# Substitutions in a nanobody against ribonuclease P protein

The target is the ribonuclease P protein component from Alphaproteobacteria.

Target sequence: MTRLTRRSEYLAANGGKRAPMPGFVLLVRAREDADPTMRIGITVSKKVGNAVARNRVKRRFRALAREVLPAAGIAGADHVLIGRTSAIERPYESLKTELVKALRKVTR

Starting nanobody, numbered sequentially along the chain: QVQLVESGGGLVQPRGSLRLSCAASGFSISNFLMSWYRQAPGKEREMVSTISSTGRSTNYSDSVKGRFTISRDNAKNTVYLHMNSLKPEDTAVYYCNAGLFQLIPWGQGTQVTVSS

All structures and effects described here are computed predictions, plausible but unverified by measurement.

## 1. Positions 33 and 56

What is the verdict on glutamine in place of the binder's Leu33, in CDR1, with leucine in place of Arg56, in CDR2? Unfavorable: weaker predicted binding. Gln33 trades packing on target Ala34 and Gly76 for hydrogen bonds to the backbone of Asp33 and Ala34, while position 56 loses only a glancing contact. Binder Thr50 and Ser52 lose hydrogen bonds to the same target loop, which may outweigh the gains.

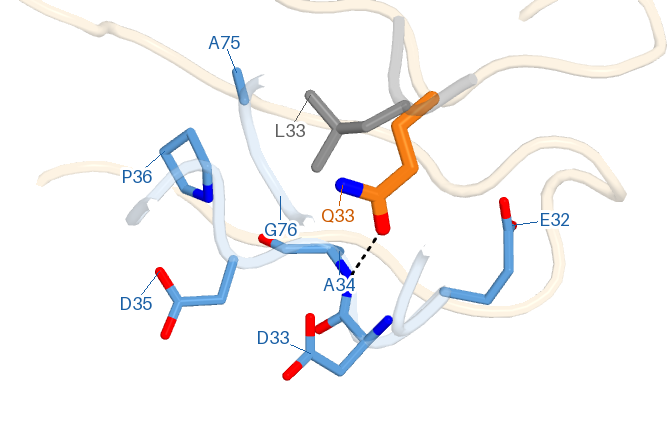
Glutamine in place of Leu33 near target Asp33, Ala34 and Gly76, with the old side chain gray, the new orange and the target blue. The close-ups each come from a single predicted structure, whose polar contacts are dashed; only those that persist from model to model count as bonds in the text.

## 2. Positions 50 and 100

With leucine in place of Thr50 (CDR2) and valine in place of Leu100 (CDR3), does the nanobody bind more tightly than the incumbent, the best design so far? No, about as tightly in the model. Leu50 cannot hydrogen-bond to target Ala34 but still rests on Pro36, and Val100 preserves the nonpolar contact with target Ile74 and Thr107.

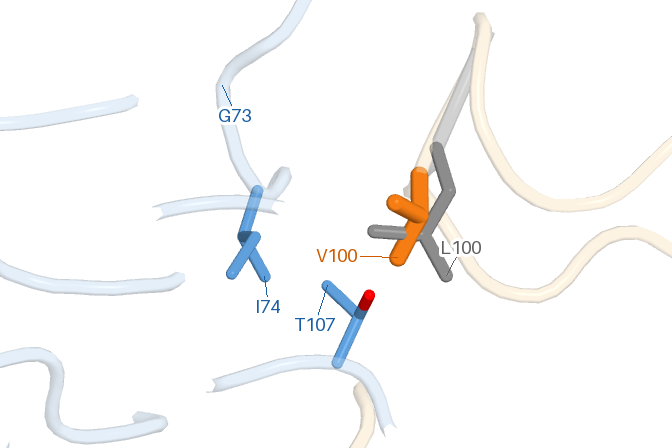
Valine in place of Leu100, beside target Ile74 and Thr107.

## 3. Positions 53 and 101

Is alanine in place of Ser53 (CDR2), with asparagine in place of Phe101 (CDR3), a gain or a loss? A predicted gain, and this design becomes the incumbent. Ala53 gives up a hydrogen bond to target Glu32, but the backbone of binder Thr54 forms one. Asn101, like the phenylalanine, only grazes target Pro70 and Ala71. Removing a little-used hydrophobic ring may help, though the two substitutions cannot be separated.

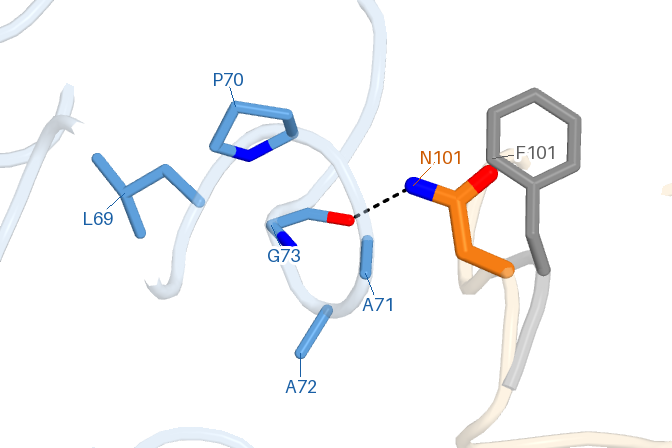
Asparagine in place of Phe101, near target Pro70, Ala71 and Gly73.

## 4. Position 54

Does serine in place of Thr54, in CDR2, favor the complex? It makes no real predicted difference. Serine keeps the side-chain and backbone hydrogen bonds to target Glu32 and loses only the packing, so threonine's methyl group seems dispensable.

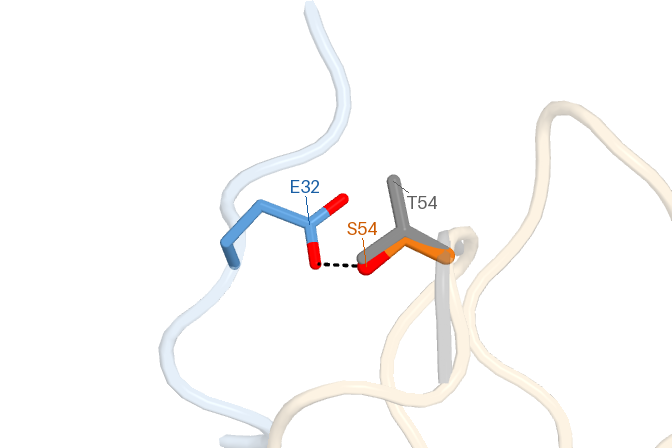
Serine in place of Thr54, beside target Glu32.

## 5. Positions 55 and 101

How should we judge tryptophan in place of Gly55 (CDR2) with lysine in place of Asn101? Unfavorably: predicted binding weakens. Lys101 hydrogen-bonds to the backbone of target Pro70 and lies against Ala71, but Trp55 finds no lasting partner. Binder Ser52 and the Thr54 backbone lose hydrogen bonds to target Glu32, perhaps because CDR2 needs glycine's flexibility.

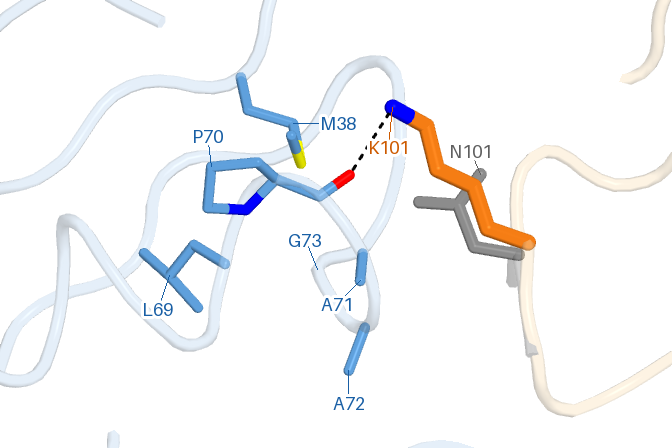
Lysine in place of Asn101, near target Pro70 and Ala71.

## 6. Positions 57 and 102

Do alanine in place of Ser57 (CDR2) and lysine in place of Gln102 (CDR3) tighten binding? No, it is predicted to stay level. Ala57 still touches target Asp33 but loses the hydrogen bond to the Glu32 backbone. Position 102 exchanges packing on target Ala71 for a backbone-to-backbone hydrogen bond. The changes may cancel, or both may be minor.

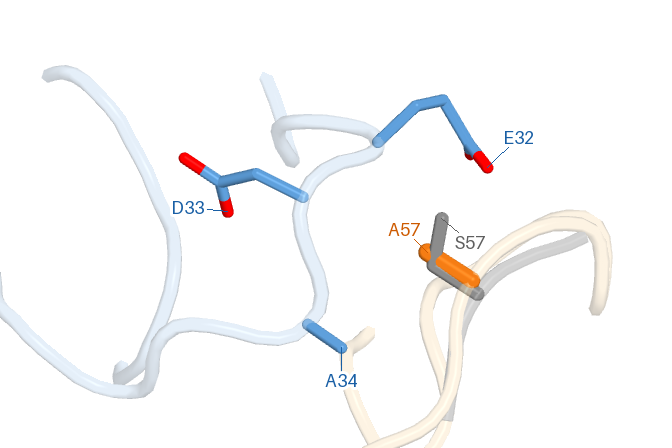
Alanine in place of Ser57, beside target Glu32 and Asp33.

## 7. Position 102

Would you call isoleucine in place of Gln102 a gain or a loss? Computationally, a wash. Ile102 extends the packing from target Ala71 to Ala72 and forms a backbone hydrogen bond with Ala71. A nonpolar group should suit these helical alanines, yet the added contacts do not displace the incumbent.

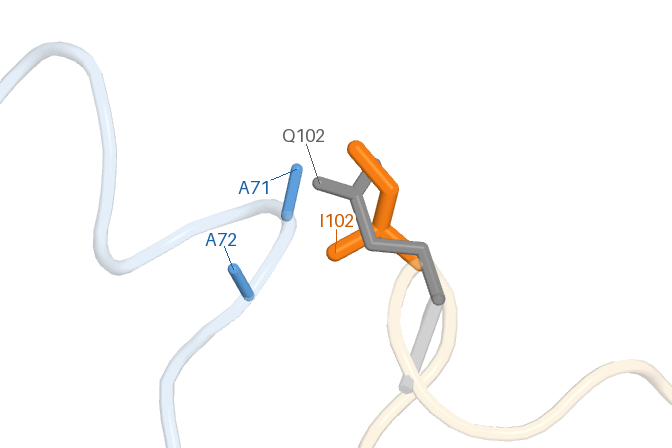
Isoleucine in place of Gln102, against target Ala71 and Ala72.

## 8. Positions 33 and 53

Is the complex favored by phenylalanine in place of Leu33 and serine in place of Ala53? It is strongly disfavored in the prediction. The model cannot place this nanobody reliably, so there are no new contacts to read. The starting design accommodates Ser53, which casts suspicion on Phe33, where leucine had rested on target Ala34.

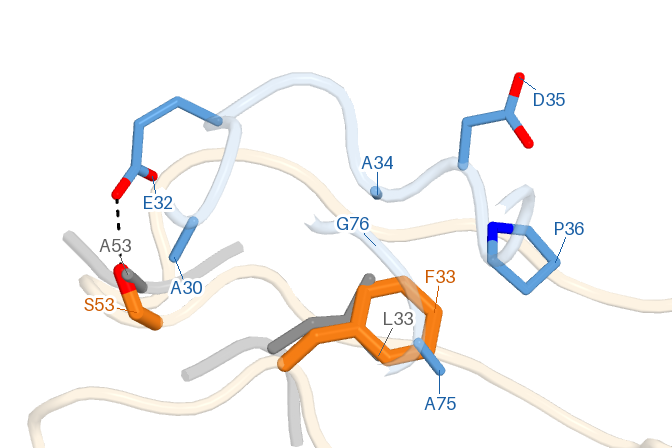
Phenylalanine in place of Leu33 and serine in place of Ala53, with target Ala30, Glu32 and Ala34.

## 9. Position 103

What is the verdict on glutamate in place of the binder's Leu103, in CDR3? Indifferent: no real predicted change. Leucine touches the target's own Leu103 and Arg104, on a helix. Glutamate leaves the former and makes a salt bridge with the latter, apparently an even exchange of hydrophobic contact for charge pairing.

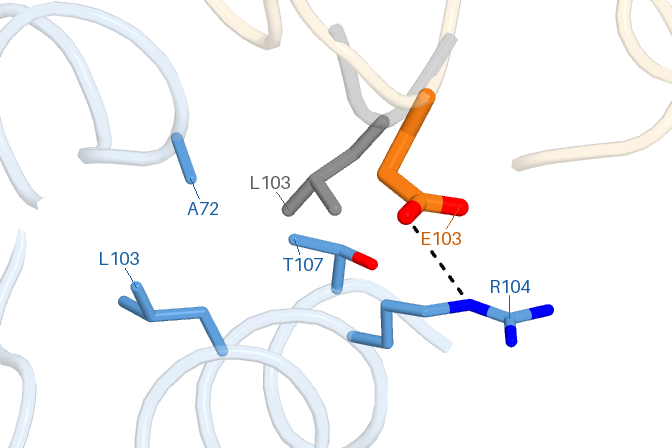
Glutamate in place of binder Leu103, near target Leu103 and Arg104.

## 10. Positions 101 and 102

Does a design with tyrosine in place of Asn101 and arginine in place of Gln102 hold more tightly? No, the model puts it level with the incumbent. Tyr101 reaches target Met38, and Arg102 lies on Ala71 as glutamine did. This edge seems able to accommodate large side chains without rewarding them.

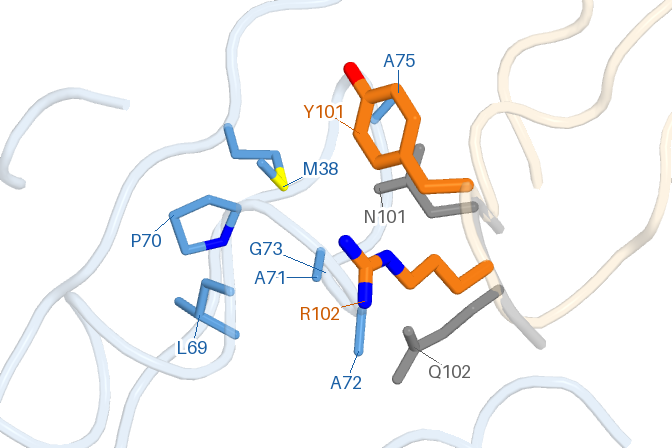
Tyrosine in place of Asn101 and arginine in place of Gln102, near target Met38 and Ala71.

## 11. Positions 32 and 100

Do we gain or lose with tyrosine in place of Phe32 (CDR1) and proline in place of Leu100? We lose, by prediction. Tyr32 keeps the packing on target Ile74 and Thr107 and adds a hydrogen bond to the Thr107 backbone. Pro100 leaves both residues, and binder Gly99 loses its backbone hydrogen bond with target Ala75. Proline's rigid ring may distort CDR3, though it is not tested alone.

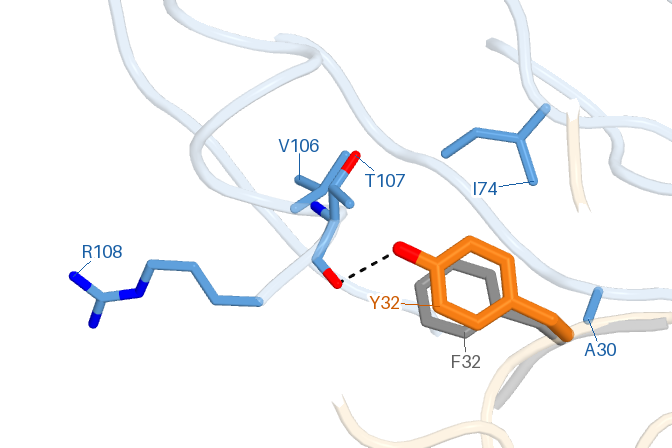
Tyrosine in place of Phe32, beside target Ile74 and Thr107.

## 12. Positions 50 and 103

Is association favored by valine in place of Thr50 and lysine in place of the binder's Leu103? It is disfavored in the model. Val50 touches target Ala34 without threonine's hydrogen bond, and binder Asn59 loses its bond there too. Lys103 trades packing for a positive charge close to target Arg104. Repulsion is plausible, since glutamate is tolerated here, but valine may share the cost.

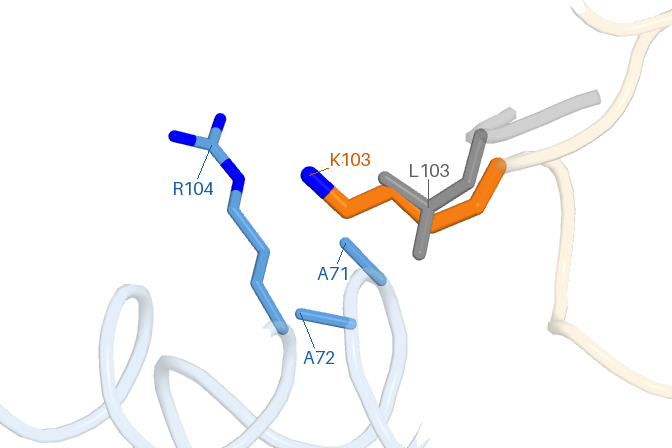
Lysine in place of binder Leu103 near target Arg104, with the old binder laid onto the new pose.

## 13. Positions 102 and 103

How do we judge isoleucine in place of Gln102 with phenylalanine in place of the binder's Leu103? Favorably: predicted binding strengthens, and both pass into the new incumbent. Ile102 repeats its contacts with target Ala71 and Ala72. Phe103 keeps leucine's partners, target Leu103 and Arg104, and also reaches Ala72, Val100 and Thr107. Isoleucine alone was neutral, so the ring covering this largely nonpolar patch probably supplies the gain, perhaps with isoleucine's help.

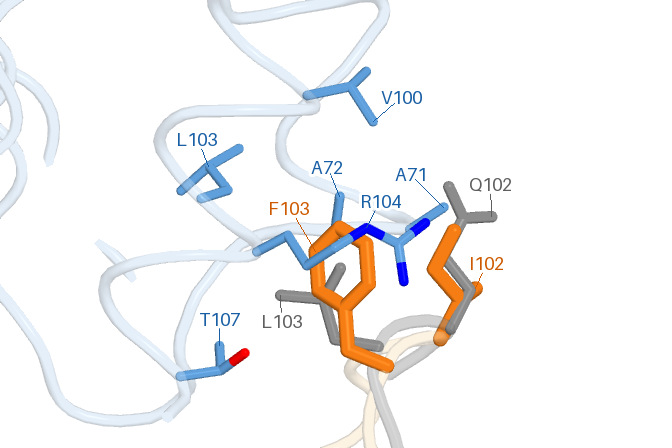
Phenylalanine in place of binder Leu103 and isoleucine in place of Gln102, among target Ala71, Ala72, Val100, Leu103, Arg104 and Thr107.

## 14. Position 28

Does threonine in place of Ser28, in CDR1, tighten the hold? No, predicted binding is much the same. Serine has no lasting contact and threonine only brushes target Arg108, so the position appears peripheral. Binder Ile104 now packs on target Thr107, without evident benefit.

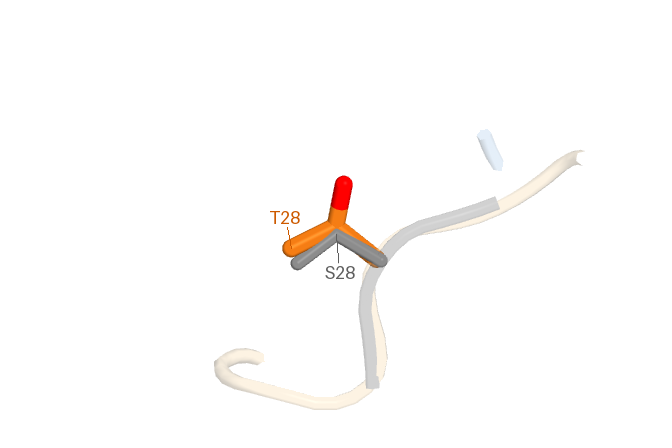
Threonine in place of Ser28, with no target residue close enough to draw.

## 15. Position 100

Is glycine in place of Leu100 a gain or a loss? A predicted gain, making this the incumbent. By now Leu100 has no persistent target contact, and glycine makes none either. Binder Ile104 settles on target Thr107, but it also did so in the previous design, so the contacts do not explain the result. Glycine may let CDR3 adopt a more comfortable shape.

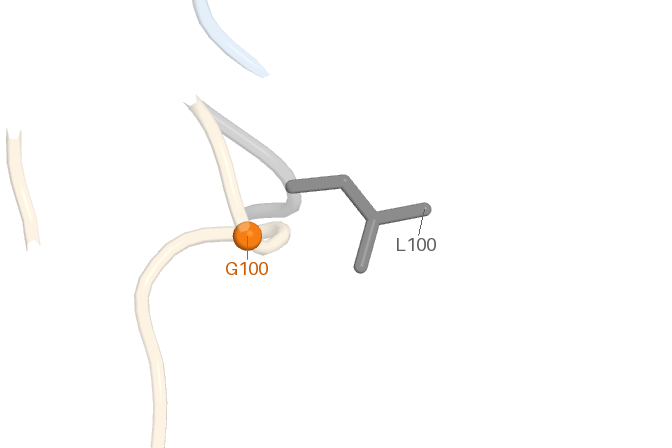
Glycine in place of Leu100, with no target residue close enough to draw.

## 16. Positions 53 and 101

Do serine in place of Ala53 and tyrosine in place of Asn101 favor the complex? They are predicted to disfavor it. In the incumbent, the Ala53 backbone hydrogen-bonds to target Glu32, and Asn101 to the backbone of target Gly73. Both bonds disappear, as does the Thr54 backbone's bond to Glu32. Tyr101 packs on target Ala72 and Ile74, while binder Phe103 loses Ala72. Tyrosine was tolerated earlier, so its surroundings may have changed, or serine may be responsible.

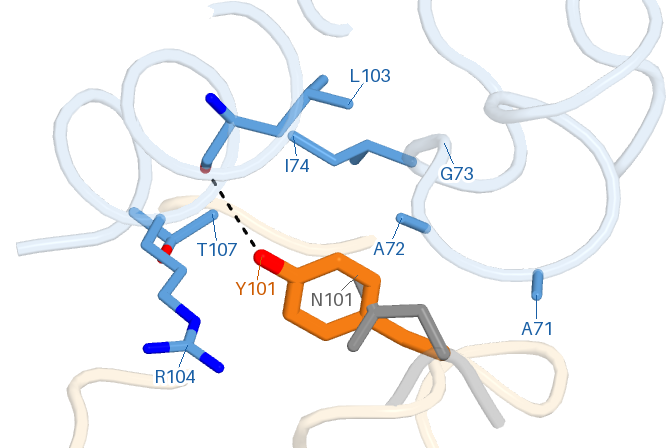
Tyrosine in place of Asn101, near target Ala72, Gly73 and Ile74.

## 17. Positions 33 and 53

What is the verdict on tryptophan in place of Leu33 with glutamine in place of Ala53? Unfavorable: weaker predicted binding. Trp33 spreads from target Ala34 to Asp35 and Pro36, and Gln53 touches Ala30 and hydrogen-bonds to the Gly76 backbone. However, binder Thr50 loses its hydrogen bond to Ala34, and positions 52 and 53 lose theirs to Glu32. The larger side chains may unseat CDR2.

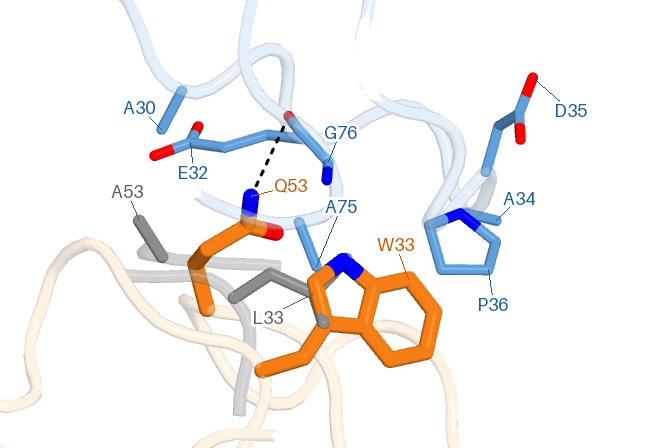
Tryptophan in place of Leu33 and glutamine in place of Ala53, near target Ala30, Glu32, Ala34, Asp35, Pro36 and Gly76.

## 18. Position 50

Does glutamate in place of Thr50 give tighter binding? No, far weaker predicted binding, with no trustworthy arrangement of the complex. Threonine's hydrogen bond to target Ala34 cannot be the whole explanation, since the Leu50 design managed without it. A negative charge buried near target Asp35 is a plausible cause.

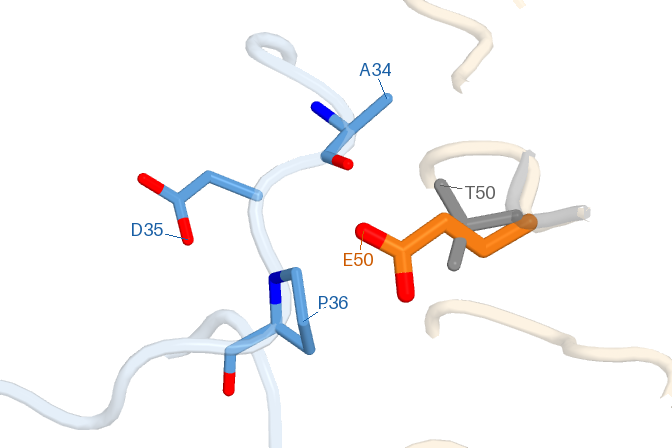
Glutamate in place of Thr50 near target Ala34, Asp35 and Pro36, with the variant laid onto the earlier pose.

## What does this target want?

The best design overall is the fifteenth, carrying Ala53, Gly100, Asn101, Ile102 and Phe103. It is predicted to bind far better than the start, with a confidently modelled interface.

Final sequence: QVQLVESGGGLVQPRGSLRLSCAASGFSISNFLMSWYRQAPGKEREMVSTISATGRSTNYSDSVKGRFTISRDNAKNTVYLHMNSLKPEDTAVYYCNAGGNIFIPWGQGTQVTVSS

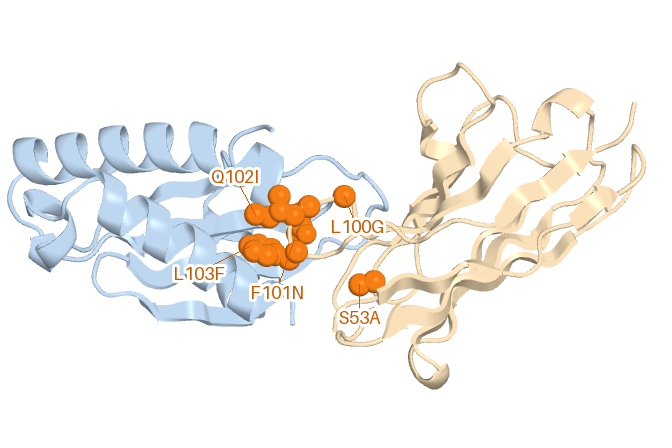
The final complex, with the target pale blue, the binder pale orange and the side chains that differ from the start as orange spheres.

Along the target's loop from Glu32 to Pro36, the predictions favor small residues that preserve hydrogen bonds. Binder Ser52, Thr54 (or serine), Ser57 and the Ala53 backbone hold Glu32, while Thr50 and Asn59 hold the Ala34 backbone. Leucine suits position 33, where every alternative appears in a poorer design, though always with a second substitution.

On the target's helices and around Ile74, the predictions favor nonpolar packing from binder Phe32, Ile102, Ile104 and especially Phe103. They also favor glycine at binder position 100, with Asn101 bonding to target Gly73.

The models argue against glutamate at binder position 50 and, less directly, against bulk at 33, 53 or 55, proline at 100 and a positive charge facing target Arg104. Added contacts tend not to pay when they cost the hydrogen bonds to target Glu32 and Ala34.